Nanobody design against a putative glycosyl transferase

The target, a putative glycosyl transferase from Gammaproteobacteria: MAQDMTNLMRLAKNMQKHENAHFLFVGQGDEVELIKQLASEWNLSNFSYLPSINQVEFKRLLSEIDIGLFSLAANHISHNFPGKLLGYMVQSIPILGSVNAGNDLMDIVNANSAGFIHENGQDEQLLASAERLLLDENLRLSIGKSAYKLLIDQFSVQSAAQTIENRLEASGAFN

The starting nanobody (VHH): EVQLVESGGGLVQAGGSLRLSCVASGIITDQTQMAWYRQPPGNERDWVATISARKILYADSVKGRFTVSRDNAKNTLYLQMNSLEPEDTATYYCWDFWPDIWGQGTLVTVSS

Predicted starting complex, target first:
């Protein structure tokens, strides 16, 4: 799934004035060279990049994250939340991100108060939301609880079981 | 053109300490992001620690025992390893975010 890391790198640039804000990017992918180029070009000081990390250490690292970031460049969301978002939700981490216009994820997350999702390119709105979350711990906790509740309501054992049964019936019943 | 050279590896008994050095041919500043990774024999390379302008991050397996530091005047990144355990046995690699290069590695063997 392609992510538009440029939106998040612009956010990091605009957040440099906040000494208590640190951006952590984890993983490998097609946009790693862009991340390196922008970090160097903009002399980012609020940024760390981990090219690889094992699952145990990643899970531990997530427990220290205050705000879960994401950005999607395309309309790849069909009917499931990206795994990254599920990771944030299970840890009660508020979601902050950007997607293309018309992406259902924006409506679902915003309507359930599970985070702030803006349209790609709305840098001022994204920054304002990031600053709200940075400066208001009670808001972060409240939104994180709502993100966990959204997970439970839409991805609970009962809901997951029904989804699995439907997929098994559709894919395997007649083959 | 830019090179990283690790040194300080060797054989050490469990419970002991060792200090690794990584000398960069380029200039290290407070803005430089560098990291230590390790590759245990027969396994994949694992993250150990990362140092950046404002933050130092450690893998949980080494937190409290290992300390990363740097000396910009000497273009050197350090890894102080205390309370070493046999599972710390690995080749330790230095990594520099820009220009995205790895050193050749230095072997640390911790005997029981």
């Amino acid at each position: 799934m392609a992510q538009d890391m440029t939106n998040l790198m612009r956010l990091a640039k605009n957040m440099q004035k906040h000494e208590n804000a640190h951006f952590l990017f984890v993983g490998q992918g097609d946009e790693v060279e862009l991340i390196k180029q922008l970090a160097s070009e903009w002399n980012l000081s609020n940024f760390s990049y981990l090219p690889s990390i094992n699952q145990v250490e990643f899970k531990r690292l997530l427990s220290e994250i205050d705000i879960g970031l994401f950005s999607l460049a395309a309309n790849h969301i069909s009917h499931n939340f990206p795994g990254k978002l599920l990771g944030y939700m299970v840890q009660s981490i508020p979601i902050l991100g950007s997607v293309n216009a018309g992406n259902d994820l924006m409506d679902i997350v915003n309507a359930n108060s599970a985070g702030f999702i803006h349209e790609n390119g709305q840098d001022e709105q994204l920054l304002a939301s990031a600053e709200r979350l940075l400066l208001d711990e009670n808001l972060r906790l409240s939104i994180g609880k709502s993100a966990y509740k959204l997970l439970i309501d839409q991805f609970s054992v009962q809901s997951a079981a029904q989804t699995i049964e439907n997929r098994l019936e559709a894919s395997g019943a007649f083959n | 053109e830019v090179q990283l050279v690790e040194s300080g590896g060797g054989l050490v008994q469990a419970g002991g300490s060792l200090r690794l050095s990584c000398v960069a041919s380029g200039i290290i500043t407070d803005q430089t992001q560098m990291a230590w990774y390790r590759q245990p024999p027969g396994n994949e390379r694992d993250w150990v620690a990362t140092i950046s302008a404002r933050k130092i991050l450690y893998a949980d397996s080494v937190k409290g025992r290992f300390t990363v530091s740097r000396d910009n005047a000497k273009n050197t990144l350090y890894l102080q390893m205390n309370s070493l355990e046999p599972e710390d046995t690995a080749t330790y690699y230095c990594w520099d975010f820009w220009p995205d290069i790895w050193g050749q590695g230095t072997l640390v063997t911790v005997s029981s």

The site considered here centres on a target strand running from Phe47 to Leu50, with His22 and Leu24 nearby. Around it lie polar loop residues, including Glu19, Asn43, Ser45 and Asn46, and helices carrying Lys36, Glu57, Arg60 and Glu64. Numbering is sequential along each chain and follows no antibody scheme. Every structure here is computed, and every statement about binding is a prediction from a modelled interface, not a measurement. The starting nanobody, which the model cannot place reliably on the target, is the first working design.

In round 1, if we introduce glutamate in place of the binder's Gln33 (CDR1), phenylalanine in place of Leu57 (CDR2) and arginine in place of Phe97 (CDR3), predicted binding is looser. Neither design has a dependable pose, so contacts cannot say why, and the starting sequence stays.

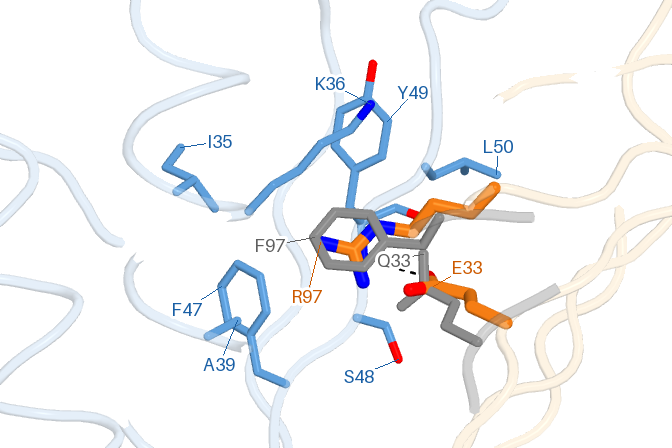
Arginine in place of Phe97 and glutamate in place of Gln33, old side chains gray and new ones orange, with target Lys36, Phe47 and Tyr49 in blue. Here and below, any dashes link polar atoms that lie close in one sampled model; some don't hold up in repeat predictions, and the text doesn't count them.

Following round 2's leucine in place of Arg54 (CDR2), serine in place of Trp95 and asparagine in place of Asp100 (both CDR3), the binder is predicted to bind more weakly. It sheds charged groups and a large ring, and its placement remains uncertain.

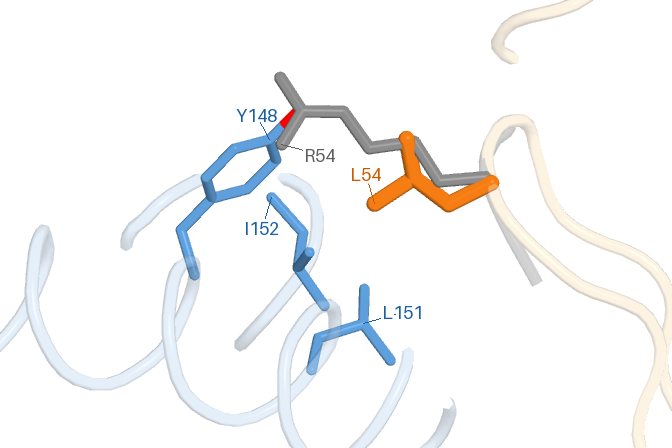
Leucine in place of Arg54, the old binder laid onto the new pose, with target Tyr148, Leu151 and Ile152.

In round 3, the model says histidine in place of Gln33, serine in place of Ala53 and asparagine in place of Arg54 weaken the interface. This stretch of CDR2 becomes polar and neutral, with no reliable contacts to interpret.

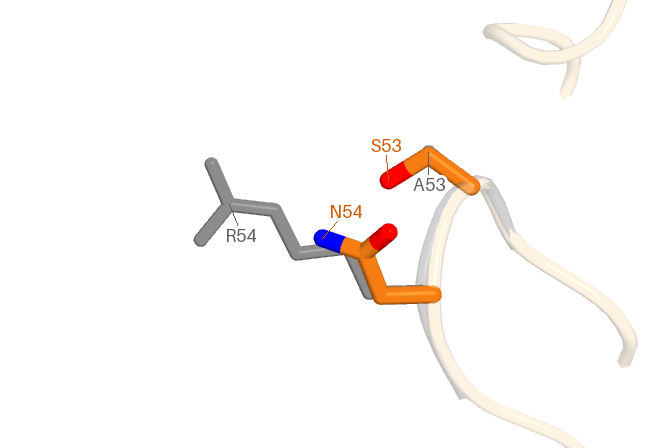
Asparagine in place of Arg54 and serine in place of Ala53, the old binder overlaid on the new pose, with no target residue near enough to draw.

Round 4's variant, with phenylalanine in place of Leu57, arginine in place of Trp95 and tyrosine in place of Phe97, is expected to bind less tightly than the working design. CDR3 gains a charge and a hydroxyl, but no convincing pose emerges.

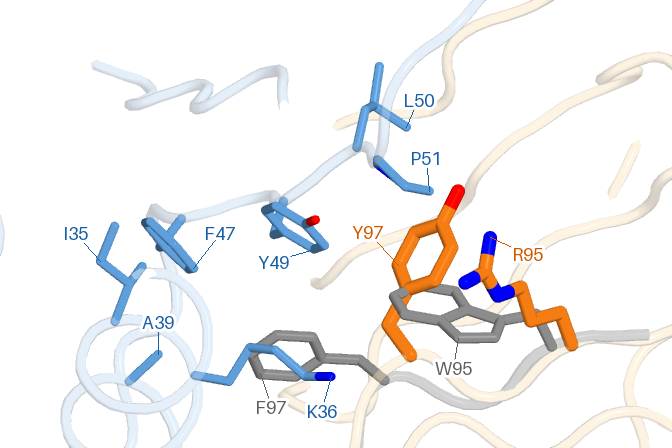
Tyrosine in place of Phe97 and arginine in place of Trp95, with target Lys36, Tyr49 and Pro51.

In round 5, leucine in place of Gln31 (CDR1), alanine in place of Lys55 (CDR2) and methionine in place of Trp98 (CDR3) probably leave modelled binding looser. Nonpolar groups replace an amide and a charge, a flexible chain replaces a ring, and the pose stays unresolved.

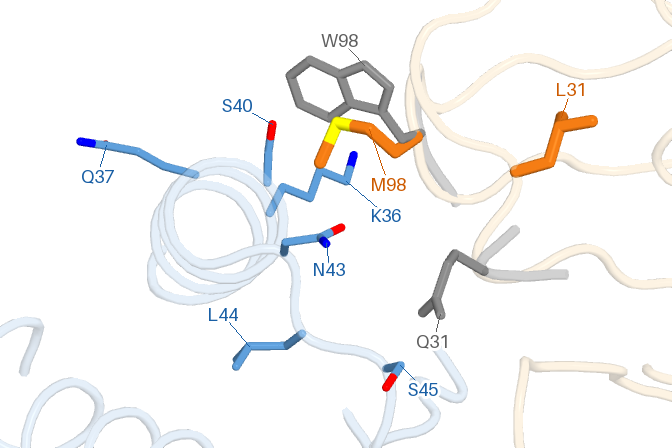
Methionine in place of Trp98 and leucine in place of Gln31, with target Lys36, Ser40 and Asn43.

If we introduce glutamine in place of Phe97 and arginine in place of Asp100 in round 6, the prediction is weaker binding. CDR3 becomes less aromatic and more positive without finding a definite place on the target.

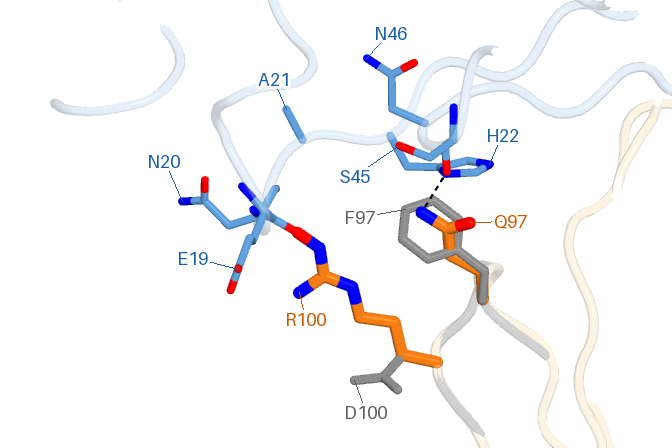
Glutamine in place of Phe97 and arginine in place of Asp100, the old binder overlaid on the new pose, with target Glu19, His22 and Ser45.

Following tyrosine in place of Gln31 and glutamine in place of Ser52 (CDR2) in round 7, the binder is expected to bind more weakly. Both side chains grow, but the pose is too doubtful to blame crowding.

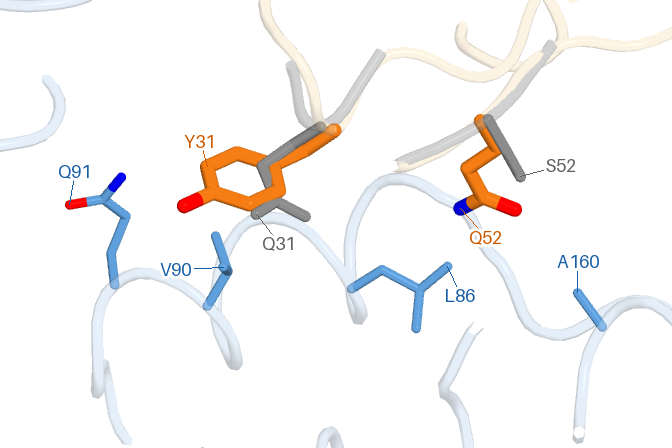
Glutamine in place of Ser52 and tyrosine in place of Gln31, the old binder overlaid on the new pose, with target Leu86, Val90 and Gln91.

In round 8, the model says tyrosine in place of Gln33 and asparagine in place of Arg54 weaken the interface. CDR1 gains a ring and CDR2 loses a charge, again without trustworthy contacts.

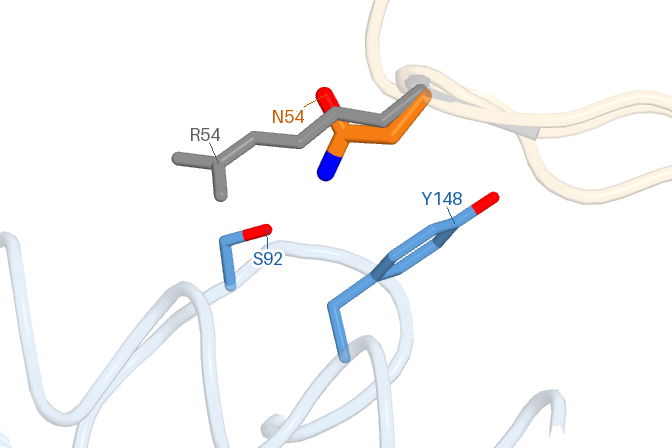
Asparagine in place of Arg54, the old binder overlaid on the new pose, with target Ser92 and Tyr148.

Round 9's variant, with histidine in place of Lys55, leucine in place of Ala59 (CDR2) and asparagine in place of Asp100, is predicted to bind less tightly. Its uncertain placement offers no explanation, and the starting sequence is still the working design.

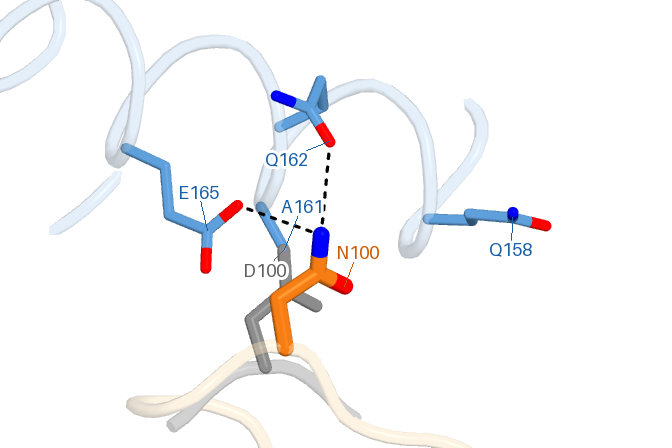
Asparagine in place of Asp100, the old binder overlaid on the new pose, with target Gln158, Gln162 and Glu165.

In round 10, methionine in place of Trp98 and serine in place of Asp100 probably leave modelled binding far tighter. A credible pose appears, in which Met98 lies against target Lys36 and Ser100 hydrogen bonds to it. Lysine offers a hydrocarbon stem and a polar tip, which plausibly suit a flexible nonpolar chain and a small hydroxyl. Neither substitution can take the credit alone: Met98 was also in round 5, and the contacts do not explain why serine should outdo aspartate beside a lysine. Both enter the working design.

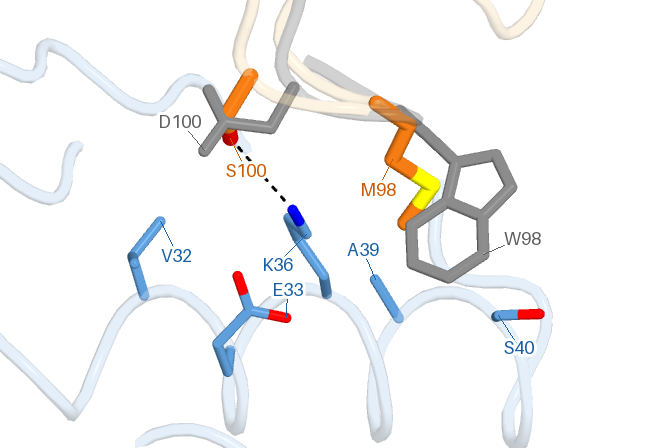
Methionine in place of Trp98 and serine in place of Asp100, with target Glu33, Lys36 and Ser40.

In round 11, if we introduce asparagine in place of Gln31, proline in place of Ala53 and arginine in place of Lys55, predicted binding holds about steady. Gln31 grazes target Leu44 and Ser45, while Asn31 grazes Asn43, and proline rests on target Ser45 just as alanine does. Arg55 keeps lysine's contact with target His22 and adds a hydrogen bond to the Glu19 backbone, but binder Arg54 loses its bond to the backbone of target His18. Gain and loss may cancel, and the substitutions are not kept.

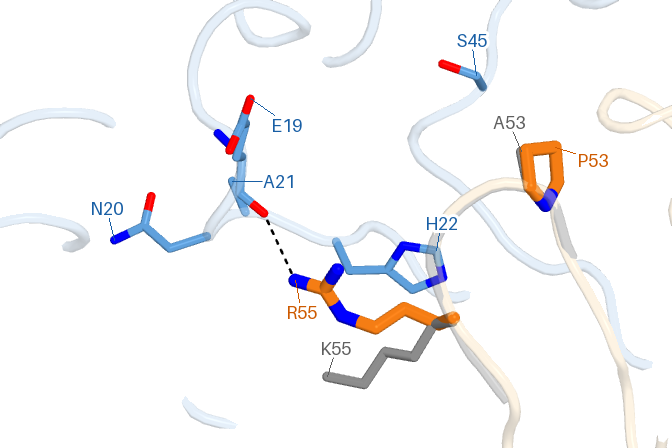
Arginine in place of Lys55 and proline in place of Ala53, with target Glu19, His22 and Ser45.

Following round 12's asparagine in place of Gln31, arginine in place of Lys55 and serine in place of Pro99 (CDR3), the binder is predicted to bind far more strongly. Asn31 now hydrogen bonds to target Asn43. Arg55 again lies on target His22 and reaches the Glu19 backbone, while Arg54 again lets go of target His18. Pro99's backbone bond to target Lys36 gives way to one from Met98, and Ser99 only brushes that lysine. In the framework, binder Asp60 escapes a like-charge approach to target Glu64, although binder Lys63 acquires one to target Arg60.

Since round 11 shares Asn31 and Arg55, the difference lies in gaining Ser99, keeping Ala53, or both. Removing proline's ring may let CDR3 settle better against the helix. All three substitutions join the working design.

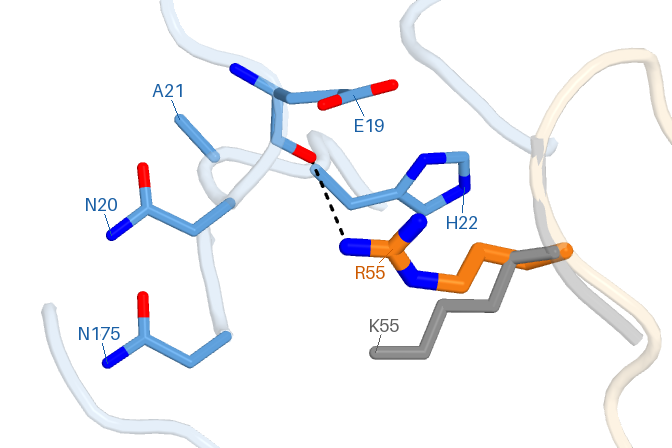
Arginine in place of Lys55, with target Glu19, Asn20, Ala21 and His22.

In round 13, the model says histidine in place of Asn31, aspartate in place of Arg54 and glycine in place of Leu57 greatly weaken the interface. The reliable pose disappears. In the working design, Asn31 bonds to target Asn43, Leu57 skims target Leu24 and Ser48, and Arg54 lies along target Ser45 and Asn46 while hydrogen bonding to Ser45 and the Gln16 backbone. A short acid is unlikely to match arginine's reach, though the other substitutions may contribute. None is kept.

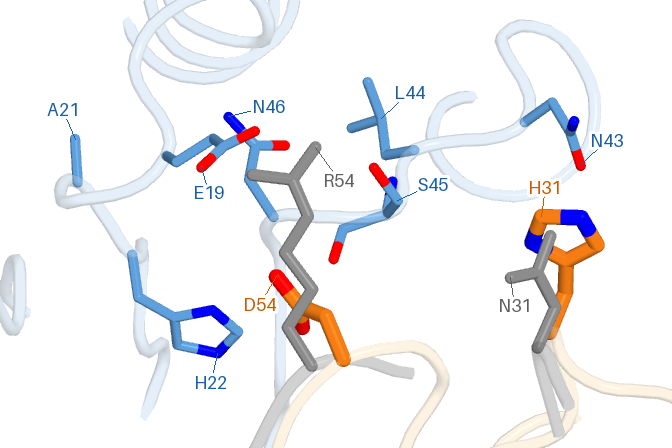
Aspartate in place of Arg54 and histidine in place of Asn31, with target Glu19, Asn43, Ser45 and Asn46.

Round 14's variant, with glycine in place of Asn31 and arginine in place of Ser52, is expected to bind far less tightly than the working design. It too cannot be placed with confidence and is dropped. Glycine has no side chain to offer target Asn43, and arginine may be too large where Ser52 hydrogen bonds to target Ser48.

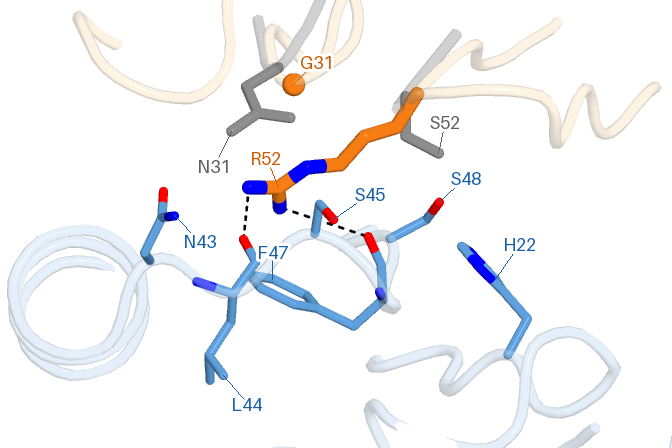
Arginine in place of Ser52 and glycine in place of Asn31, with target His22, Asn43 and Ser48.

In round 15, valine in place of Gln33 and serine in place of Arg54 probably leave modelled binding much looser. The pose becomes uncertain, and the working design stands. Gln33 sits against target Phe47 and Ser48 and hydrogen bonds to the backbone of Phe47 and Tyr49, which valine's side chain cannot do. Serine is presumably too short to bridge target Gln16 and Ser45 as Arg54 does.

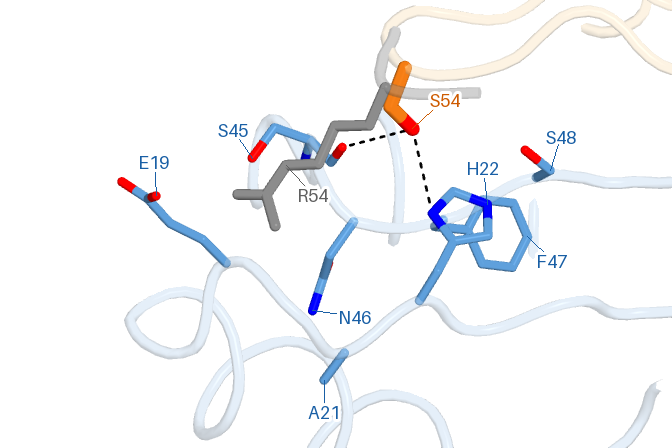
Serine in place of Arg54, with target Glu19, His22, Ser45 and Asn46.

In round 16, if we introduce isoleucine in place of Thr50, leucine in place of Arg54 and isoleucine in place of Leu57, all in CDR2, predicted binding is far looser. Ile50 turns a glancing contact with target Leu50 into packing, while Ile57 only grazes target Ser48. Leu54 still touches target Asn46 but has none of arginine's hydrogen bonds. Binder Asn31, Tyr37 and Arg55 also lose their bonds to target Asn43, Ser52 and Glu19, respectively. Binder Trp47 and Phe97 gain packing on target Glu57 and Val32, but binder Asp46 comes near the like-charged Glu57. The added packing seems a poor exchange for the polar network, and the variant is set aside.

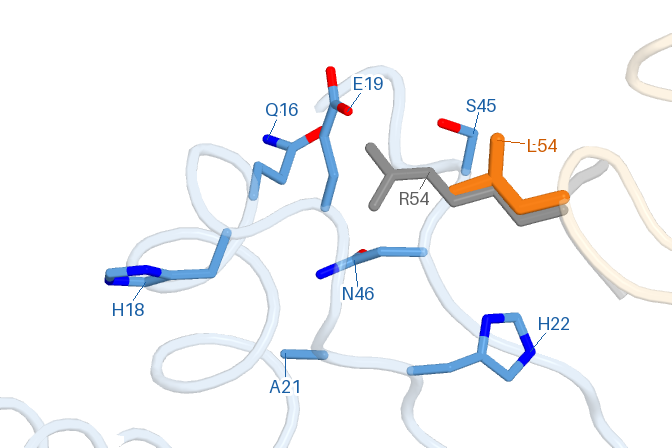
Leucine in place of Arg54, with target Gln16, Ser45 and Asn46.

Following histidine in place of Gln33 and aspartate in place of Ser52 in round 17, the binder is predicted to bind far more weakly. His33 lies along target Phe47 to Tyr49, keeping the backbone bond to Tyr49 but losing the one to Phe47. Asp52 retains the bond to target Ser48, packs against it and adds a bond to His22. Arg54 regains the backbone of target His18 but loses its bond to Ser45, and the bonds from binder Asn31 to target Asn43 and binder Ser61 to target Glu57 disappear. The new side chains may shift the binder enough to spoil distant contacts. Neither is kept.

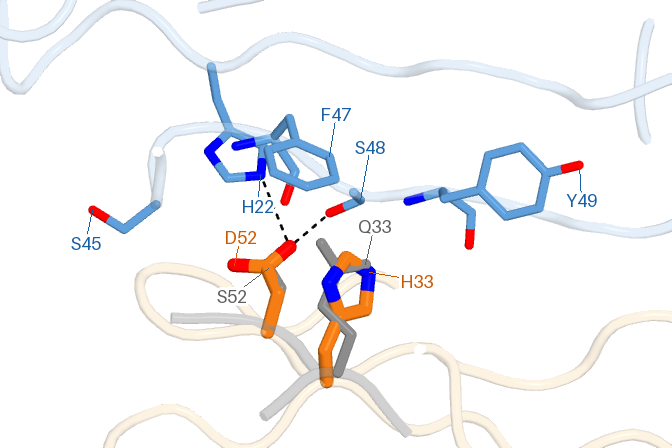
Histidine in place of Gln33 and aspartate in place of Ser52, with target His22, Phe47, Ser48 and Tyr49.

The best design overall comes from round 12: EVQLVESGGGLVQAGGSLRLSCVASGIITDNTQMAWYRQPPGNERDWVATISARRILYADSVKGRFTVSRDNAKNTLYLQMNSLEPEDTATYYCWDFMSSIWGQGTLVTVSS

It differs from the start by Asn31, Arg55, Met98, Ser99 and Ser100. It is predicted to bind far better, although confidence in its modelled interface is only moderate.

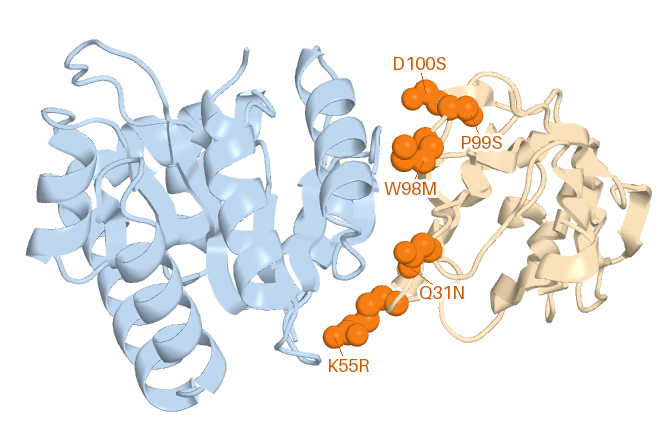
The whole final complex, target pale blue and binder pale orange, with side chains that differ from the start as orange spheres.

The predictions favor a binder that meets the target's strand and neighbouring loops with hydrogen bonding side chains of suitable length. That means glutamine at binder position 33 for the backbone of target Phe47 and Tyr49, a small serine at 52 for Ser48, asparagine at 31 for Asn43, and long arginines at 54 and 55 for Gln16, Ser45, Glu19 and His22. Around target Lys36, they favor a CDR3 with aromatic Phe97, flexible Met98 and serines at 99 and 100. Binder Tyr37, Trp47, Trp95 and Phe97 together cover target Phe47, Tyr49, Leu50, Pro51 and Ile53, while binder Asp60 and Lys63 form salt bridges with target Arg60 and Glu64, though no round tests the framework positions.

The predictions disfavor shortening Arg54 or removing its charge, enlarging Ser52, replacing Gln33, and trading polar contacts in CDR2 for nonpolar packing. Every variant with such a change is predicted to bind more weakly, but each carries other substitutions too, so the preference at any single position remains an inference.